# Nanobody variants against a DUF424 domain-containing protein

The target was a DUF424 domain-containing protein from Candidatus Altarchaeales.

Target sequence: MVAACEKSLIGKTFKEGKITLKVTEGFYKGEEISEDKLLELLKKATIANLVGKPVDLAINHNLVDEDGVMEISGIKYAQIFVMK

Starting nanobody, numbered sequentially along the chain: QVQLVESGGGLVQAGGSLRLSCAASGSVSIIPIFGWYRQAPGKQRELVAAINLGELELEADSVKGRFTISRGNAKNTVYLQMNSLSVEDTAVYYCAAIPVSRLGPFNPNVEYDYWGQGTQVTVSS

Predicted starting complex, target first:
Amino acid sequence: MVAACEKSLIGKTFKEGKITLKVTEGFYKGEEISEDKLLELLKKATIANLVGKPVDLAINHNLVDEDGVMEISGIKYAQIFVMK
Amino acid sequence: QVQLVESGGGLVQAGGSLRLSCAASGSVSIIPIFGWYRQAPGKQRELVAAINLGELELEADSVKGRFTISRGNAKNTVYLQMNSLSVEDTAVYYCAAIPVSRLGPFNPNVEYDYWGQGTQVTVSS
Repeated sequence: MVAACEKSLIGKTFKEGKITLKVTEGFYKGEEISEDKLLELLKKATIANLVGKPVDLAINHNLVDEDGVMEISGIKYAQIFVMK
Repeated sequence: QVQLVESGGGLVQAGGSLRLSCAASGSVSIIPIFGWYRQAPGKQRELVAAINLGELELEADSVKGRFTISRGNAKNTVYLQMNSLSVEDTAVYYCAAIPVSRLGPFNPNVEYDYWGQGTQVTVSS
């Protein structure tokens, strides 16, 4: 399972209507990596949770359809979920 | 395949709190979506909260921010923290799950495949 977001979002909570997105350190905090390394991980991942800029990266490389993207208070969220 | 067991229900005075737990067991892979439903006597079962693996949460208007759903990382356990309870919260509470084999994007309003037996919550005035 991959969880990725830009560093500035870690520890923040975003709310819109009934929906809350928590970018918790325990789930999202990890090693800083390049976009190329992230793409490599995402292409191998069975499950990925993406917040912010990593969502745009995934869309641009056809790993996530735009129809599957949610936006919470201006922050994009997407999940990759692949049966291998 | 997957069995869901709720716990933590009981009798509580109005204004009080309860914490419900639900554990998934059996031939379990990671459960991508958990939901909590409730059914009061004479009413239809309603979704009160749902959560996915990325900690995206939904809460029903009927609970007015008084309930909090959470899950443990790497665990197939989900919790429902219920605060400021009133007599109107009296119901059987059900844990529900959507398995990996049926998953698309997060949609807490889809039909859930697995259901627990339910736990009674009774709020006295």

Every structure and every effect on binding described here came from a model's prediction and assessment of the interface, and none was measured.

## Step 1: E55T and L58D

With E55T and L58D in CDR2, the nanobody was far less likely to bind, by the model. E55 had only grazed the target, while L58 had rested against target I19. The variant could not be placed reliably, so its contacts offered no explanation. A charge beside the nonpolar I19 may have been costly, but neither mutation was isolated here. The starting design remained the current lead.

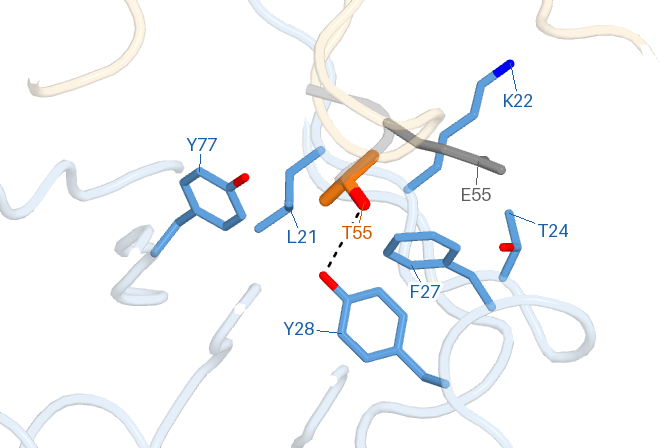
E55T near target K22, F27 and Y28, with the old side chain in gray, the new one in orange and target residues in blue. In every panel, a dashed line is a polar contact in that particular model; some don't hold up in repeat predictions, and the text doesn't count them.

## Step 2: E55S

E55S in CDR2 was predicted to bind more tightly and became the current lead. Where glutamate had hardly engaged, serine hydrogen-bonded to target Y28 and used both its main chain and its hydroxyl to bond to the backbone of target K22. A neutral residue probably let the loop settle against this target strand. Elsewhere, binder F106 reached target M70, while binder G54 lost its bond to target N49.

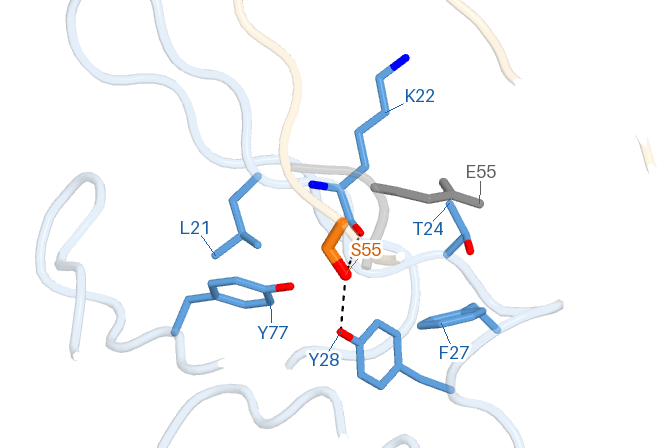
E55S among target L21, K22, Y28 and Y77.

## Step 3: S55Q

S55Q left the modelled interaction about the same, so serine stayed. Glutamine kept the backbone pairing with target K22 and traded the hydroxyl's hydrogen bonds for contact with target K22 and F27, while binder I30 met target I47. The exchange seemed to balance out, suggesting that a long, flexible, neutral side chain could fit here.

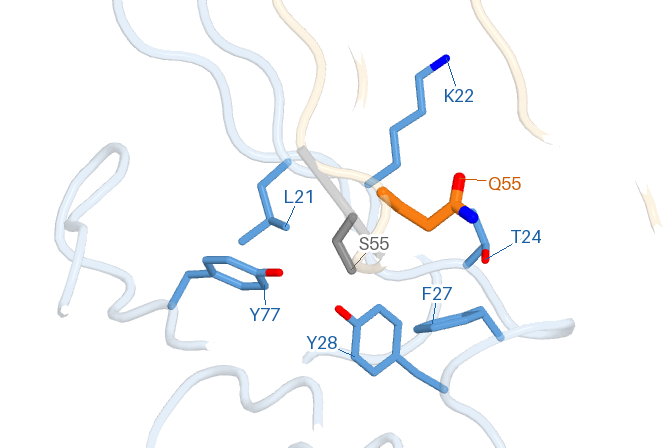
S55Q beside target K22, F27 and Y28.

## Step 4: P32N

The calculation strongly favored P32N in CDR1, and it joined the current lead. Proline had lain against target F81, whereas asparagine hydrogen-bonded to Q79 on the same strand. Amide side chains make natural partners, and removing proline may also have relaxed the loop. Binder I30 and framework K75 gained contact with target I47 and F27, respectively, and binder G54 regained its bond to target N49, although binder L53 left I47.

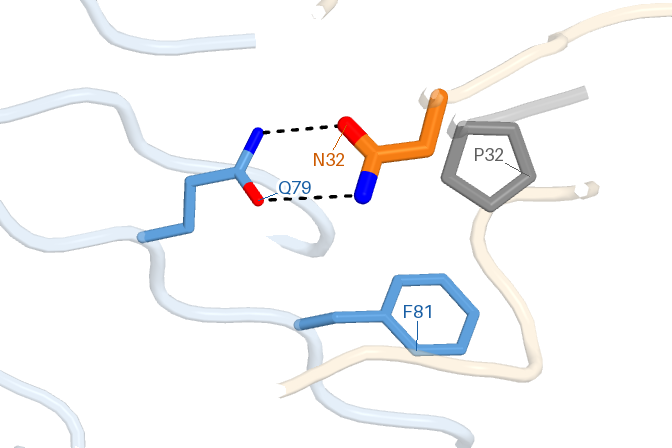
P32N with target Q79 and F81.

## Step 5: N52E and V100Y

Combining N52E in CDR2 with V100Y in CDR3 gave a variant expected to be a weaker binder, and it was dropped. Glutamate preserved the hydrogen bond to target Y77 and added one to Q79, while tyrosine touched target I47 and F81 as valine had. However, the backbone of binder G54 lost its bonds to target Y28 and N49. That disturbance may have outweighed the gains, and either mutation could have caused it.

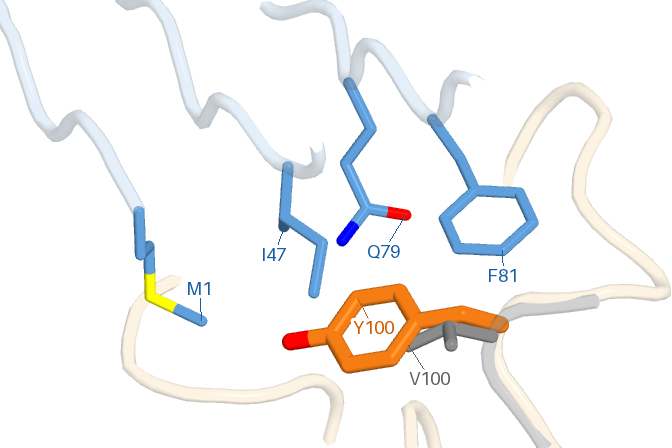
V100Y near target I47, Q79 and F81.

## Step 6: N32S and S101W

The modelled interaction got much weaker with N32S in CDR1 and S101W in CDR3, and neither was kept. Serine, shorter than asparagine, lost the hydrogen bond to target Q79. Tryptophan only skimmed target F81 and M83, adding little to the faint contact of S101. Losing the Q79 bond was a plausible cause, though the bulky indole may have contributed.

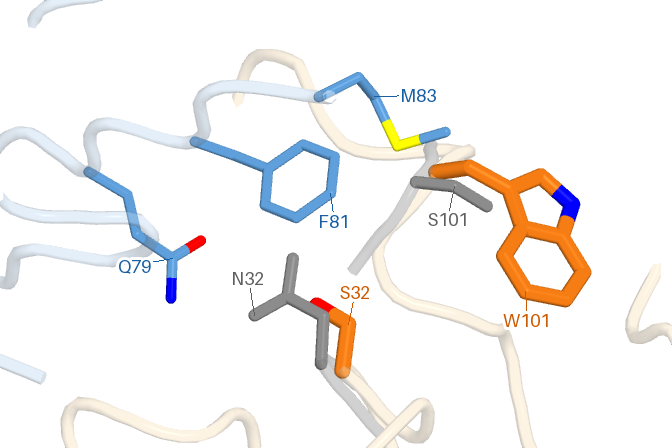
S101W and N32S with target Q79, F81 and M83.

## Step 7: S55G and V100M

S55G in CDR2 and V100M in CDR3 made binding more likely, by the model, and both entered the current lead alongside N32. Glycine gave up side-chain contact with target K22 but preserved the backbone bond. Methionine retained valine's contacts with target I47 and F81 and also reached Q79, perhaps because its flexible chain could follow the surface. Binder L53 gained target F27, while binder E59 lost its backbone bond to target K18. The benefit could not be assigned to either mutation alone.

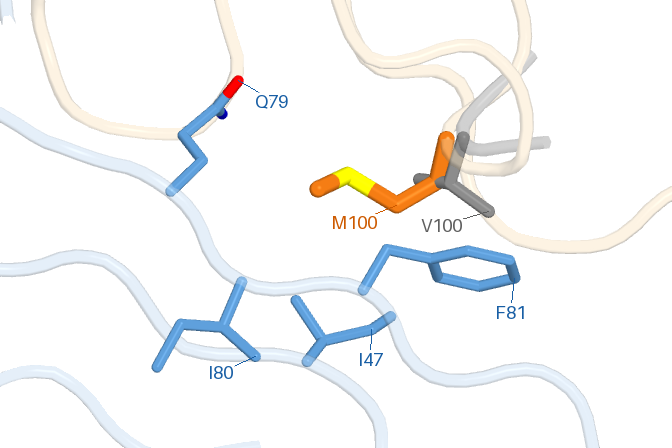
V100M beside target I47, Q79 and F81.

## Step 8: L103D

Predicted binding was essentially unchanged by L103D in CDR3, and leucine was retained. It had leaned on target Q79 and F81, whereas aspartate found no lasting partner. New contacts elsewhere may have compensated: binder E59 bonded to the backbone of target K18, framework D61 formed a salt bridge with that lysine, and binder P105 met target M70.

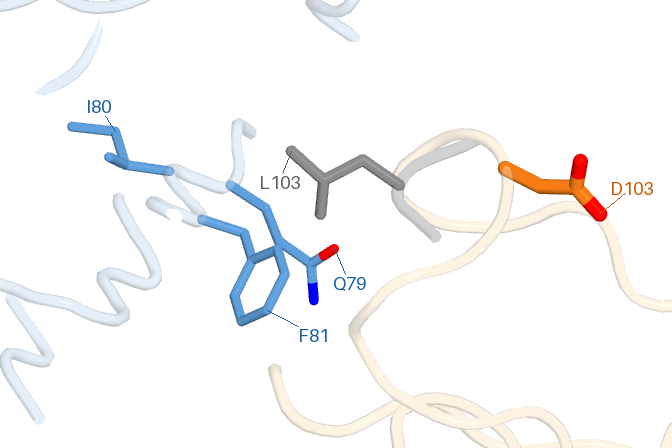
L103D near target Q79, I80 and F81.

## Step 9: N52Y and E57H

The CDR2 pair N52Y and E57H was strongly disfavored by the calculation and set aside. Tyrosine lay against target Q79 without asparagine's hydrogen bond to Y77. Histidine maintained the backbone pairing with target T20 but lost glutamate's salt bridge to K22. Binder M100 also withdrew from target I47 and Q79. Either lost polar interaction could have mattered, as could the shift in CDR3.

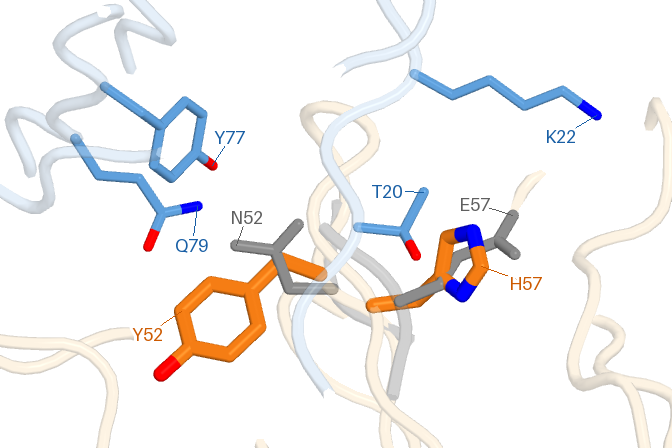
E57H and N52Y with target T20, K22, Y77 and Q79.

## Step 10: S101G

With S101G in CDR3, the nanobody was predicted to bind more weakly, so serine stayed. In the current lead, S101 sat against target F81. Glycine scarcely reached that ring, and binder L103 lost contact with target Q79. Removing the side chain probably cost some contact surface and may have loosened the loop.

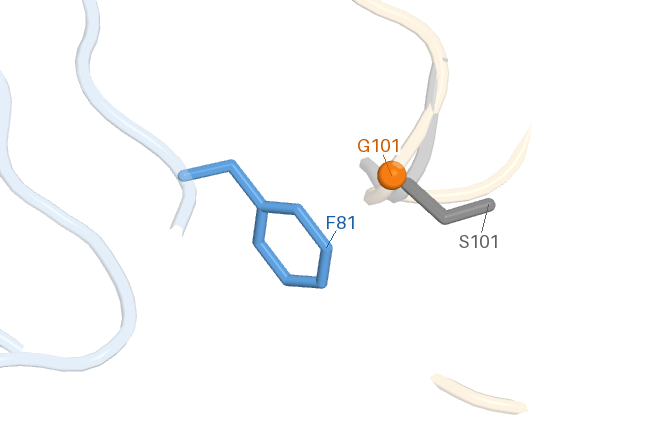
S101G beside target F81.

## Step 11: I30V

I30V in CDR1 was about as likely to bind as the current lead, by the model, and was not adopted. Isoleucine had only brushed target M1 and I47, while valine settled against I47. The closer contact brought no clear benefit, suggesting that this position contributed little.

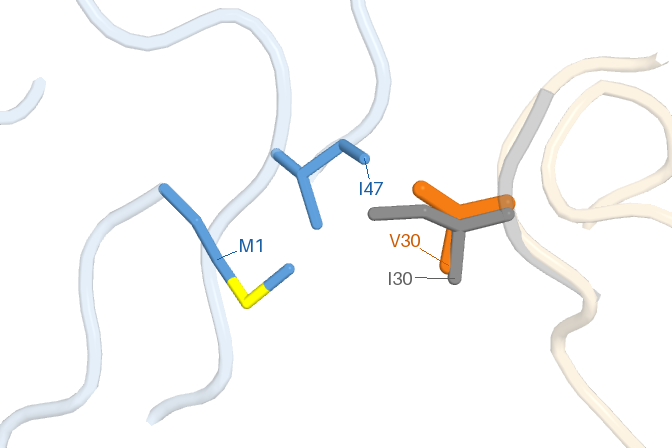
I30V with target M1 and I47.

## Step 12: N52T

The calculation disfavored N52T in CDR2, and asparagine was kept. Both residues hydrogen-bonded to target Y77, and the variant even recovered the backbone bond between binder E59 and target K18. The contacts therefore did not explain the decline.

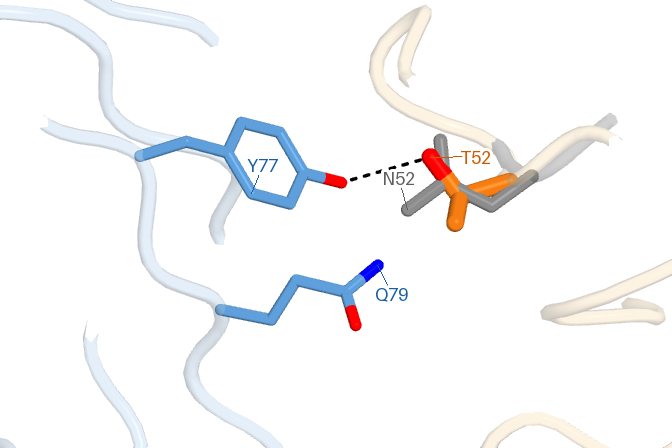
N52T near target Y77 and Q79.

## Step 13: G54N

G54N in CDR2 was expected to give a much weaker binder and was discarded. Asparagine retained glycine's backbone bond to target Y28, added a side-chain bond to it, and touched target N49 and Q79. Its neighbors, however, lost their hold: binder N52 no longer bonded to target Y77, and binder L56 left target M70 and I72. Making room for a side chain at 54 apparently displaced more valuable parts of the loop.

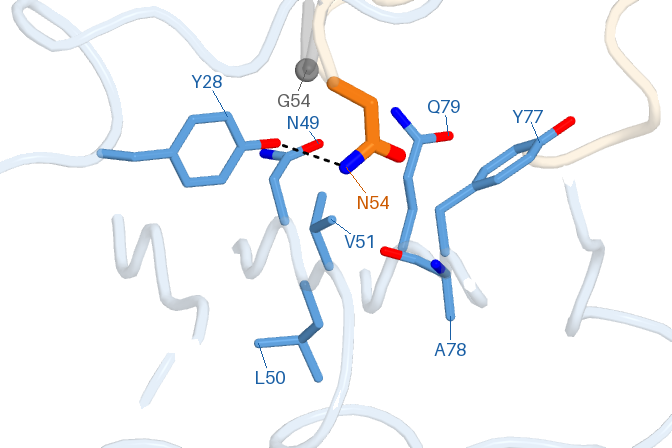
G54N among target Y28, N49, Y77 and Q79.

## Step 14: M100L and S101G

Together, M100L and S101G in CDR3 weakened the modelled interaction, leaving the current lead in place. Leucine held on to target I47 but lacked methionine's contacts with Q79 and F81, and glycine again made little contact with F81. Binder F106 also left target M70. Because S101G had been unfavorable alone, the cost of leucine itself remained uncertain.

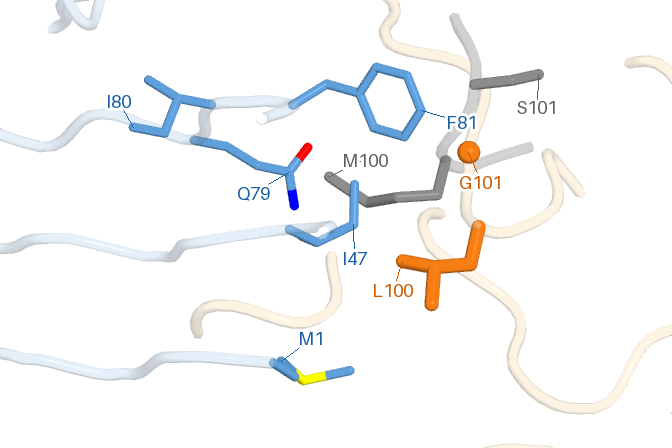
M100L and S101G with target I47, Q79 and F81.

## Step 15: M100H

M100H made the nanobody less likely to bind, by the model, and methionine stayed. Histidine touched target F81 but gave up I47 and Q79, and binder L53 parted from target F27. A rigid, polar ring seemed less able than methionine to span this largely nonpolar patch.

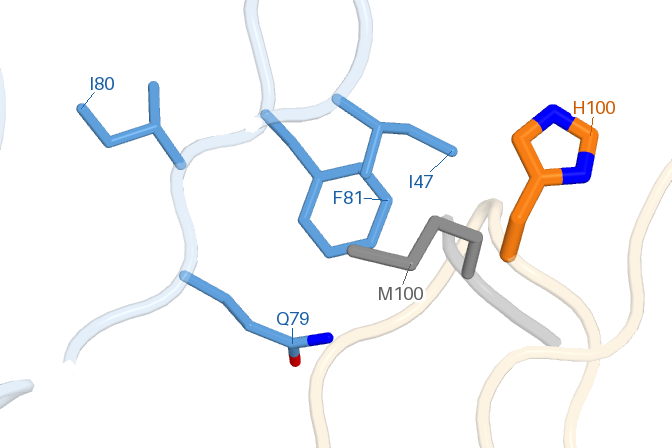
M100H beside target I47, Q79 and F81.

## Step 16: L56H and E57L

The variant carrying L56H and E57L in CDR2 was predicted to bind far more weakly and was dropped. L56 had nestled among target L21, M70, I72 and Y77, while E57 had paired with the backbone of target T20 and formed a salt bridge to K22. No dependable arrangement of the new complex emerged. Putting a polar ring into a hydrophobic cluster and removing the lysine's charged partner were both plausible causes.

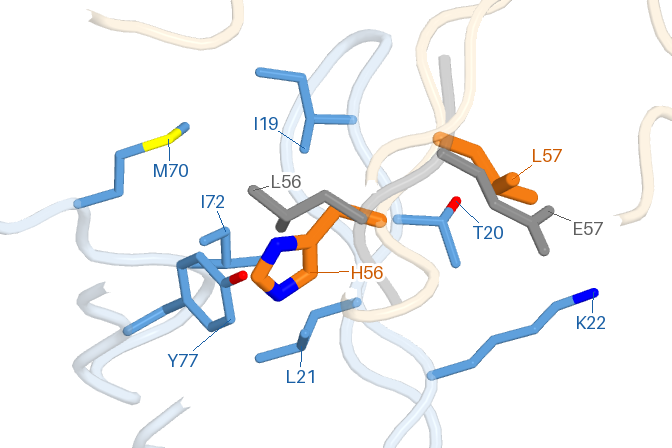
L56H and E57L laid onto the earlier design's pose, near target T20, L21, K22, M70, I72 and Y77.

## Step 17: G54R and L103P

G54R in CDR2 with L103P in CDR3 was heavily disfavored by the calculation, and neither was carried forward. G54 had bonded through its backbone to target Y28, and L103 had touched target Q79 and F81, but the variant's placement was too uncertain to read. Since 54 had not tolerated asparagine and 103 had accepted aspartate, arginine was the likelier cause, although proline might also have distorted CDR3.

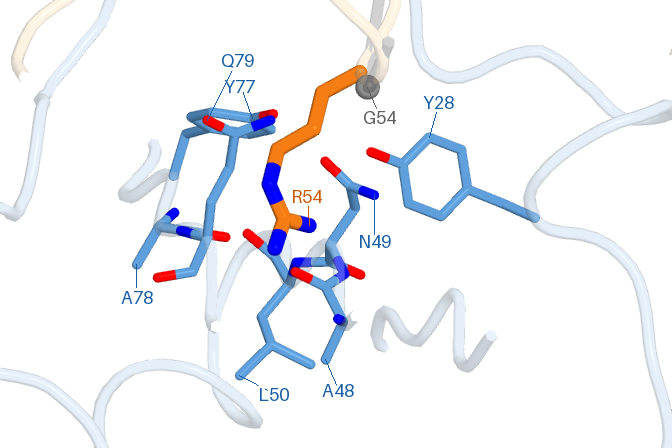
G54R laid onto the earlier design's pose, among target Y28, N49, Y77 and Q79.

## Step 18: G55T

The modelled interaction became much weaker with G55T in CDR2, so glycine remained. Threonine kept the backbone bond to target K22, hydrogen-bonded to Y28 and pressed against L21, Y28 and Y77. Meanwhile, binder L53, G54 and L56 lost their respective contacts with target F27, Y28 and I72. As serine and the larger glutamine had been tolerated earlier, branching next to the backbone was a likelier problem than size. It may also have contributed in step 1.

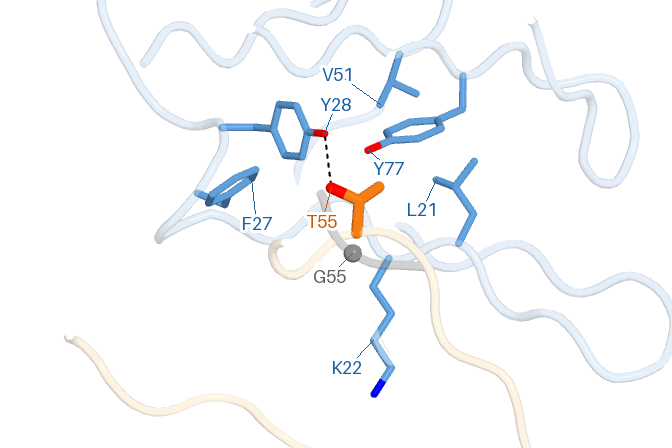
G55T among target L21, K22, Y28 and Y77.

## Step 19: N32Y

N32Y in CDR1 was predicted to bind much more weakly and was not kept. Tyrosine still hydrogen-bonded to target Q79 and also lay against it. However, binder M100 lost target Q79 and F81, and binder S101 lost F81 too. The large ring probably crowded CDR3 away from the surface that the two loops shared.

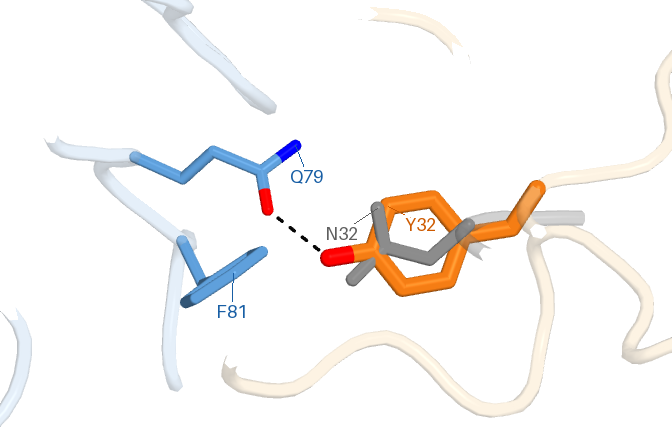
N32Y with target Q79 and F81.

## What this target wants from a binder

The best design overall came from step 7. It differed from the start by P32N, E55G and V100M and was predicted to bind far more tightly, with a confidently modelled interface.

Final sequence: QVQLVESGGGLVQAGGSLRLSCAASGSVSIINIFGWYRQAPGKQRELVAAINLGGLELEADSVKGRFTISRGNAKNTVYLQMNSLSVEDTAVYYCAAIPMSRLGPFNPNVEYDYWGQGTQVTVSS

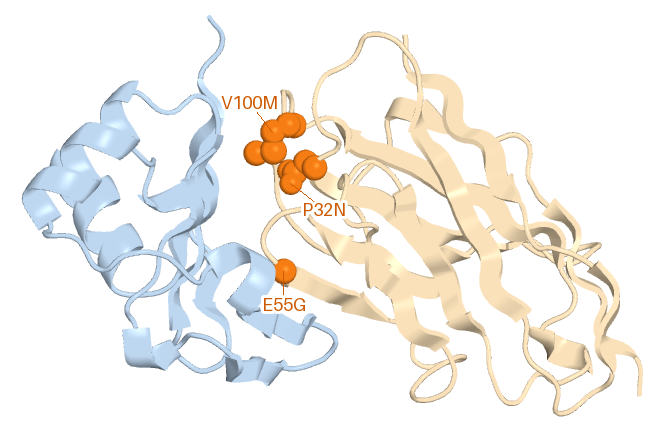
The whole final complex, with the target in pale blue, the binder in pale orange and the changes P32N, E55G and V100M as orange spheres.

The predictions favor a CDR2 that fits closely against the target, with binder positions 55 and 57 pairing with the backbone of target K22 and T20. In the preferred loop, N52 bonds to target Y77, G54 bonds to target Y28, hydrophobic L56 sits among target L21, M70, I72 and Y77, and acidic E57 meets target K22. Position 55 suits a neutral residue without branching near the backbone, such as glycine, serine or glutamine.

Around target I47, Q79 and F81, the predictions favor a compact amide at binder position 32 to bond with Q79, a flexible nonpolar methionine at 100 to span the patch, and serine over glycine at 101. Binder positions 30 and 103 appear more forgiving.

The calculations argue against a side chain at binder position 54, threonine at 52 or 55, glutamate at 55, proline or tyrosine at 32, and histidine at 100. Replacing L56 or E57 also looks risky, though that evidence came only from paired mutations. Several disfavored variants gained contacts at the mutated residue while its neighbors lost theirs, so the predictions favor side chains that leave the surrounding interface seated.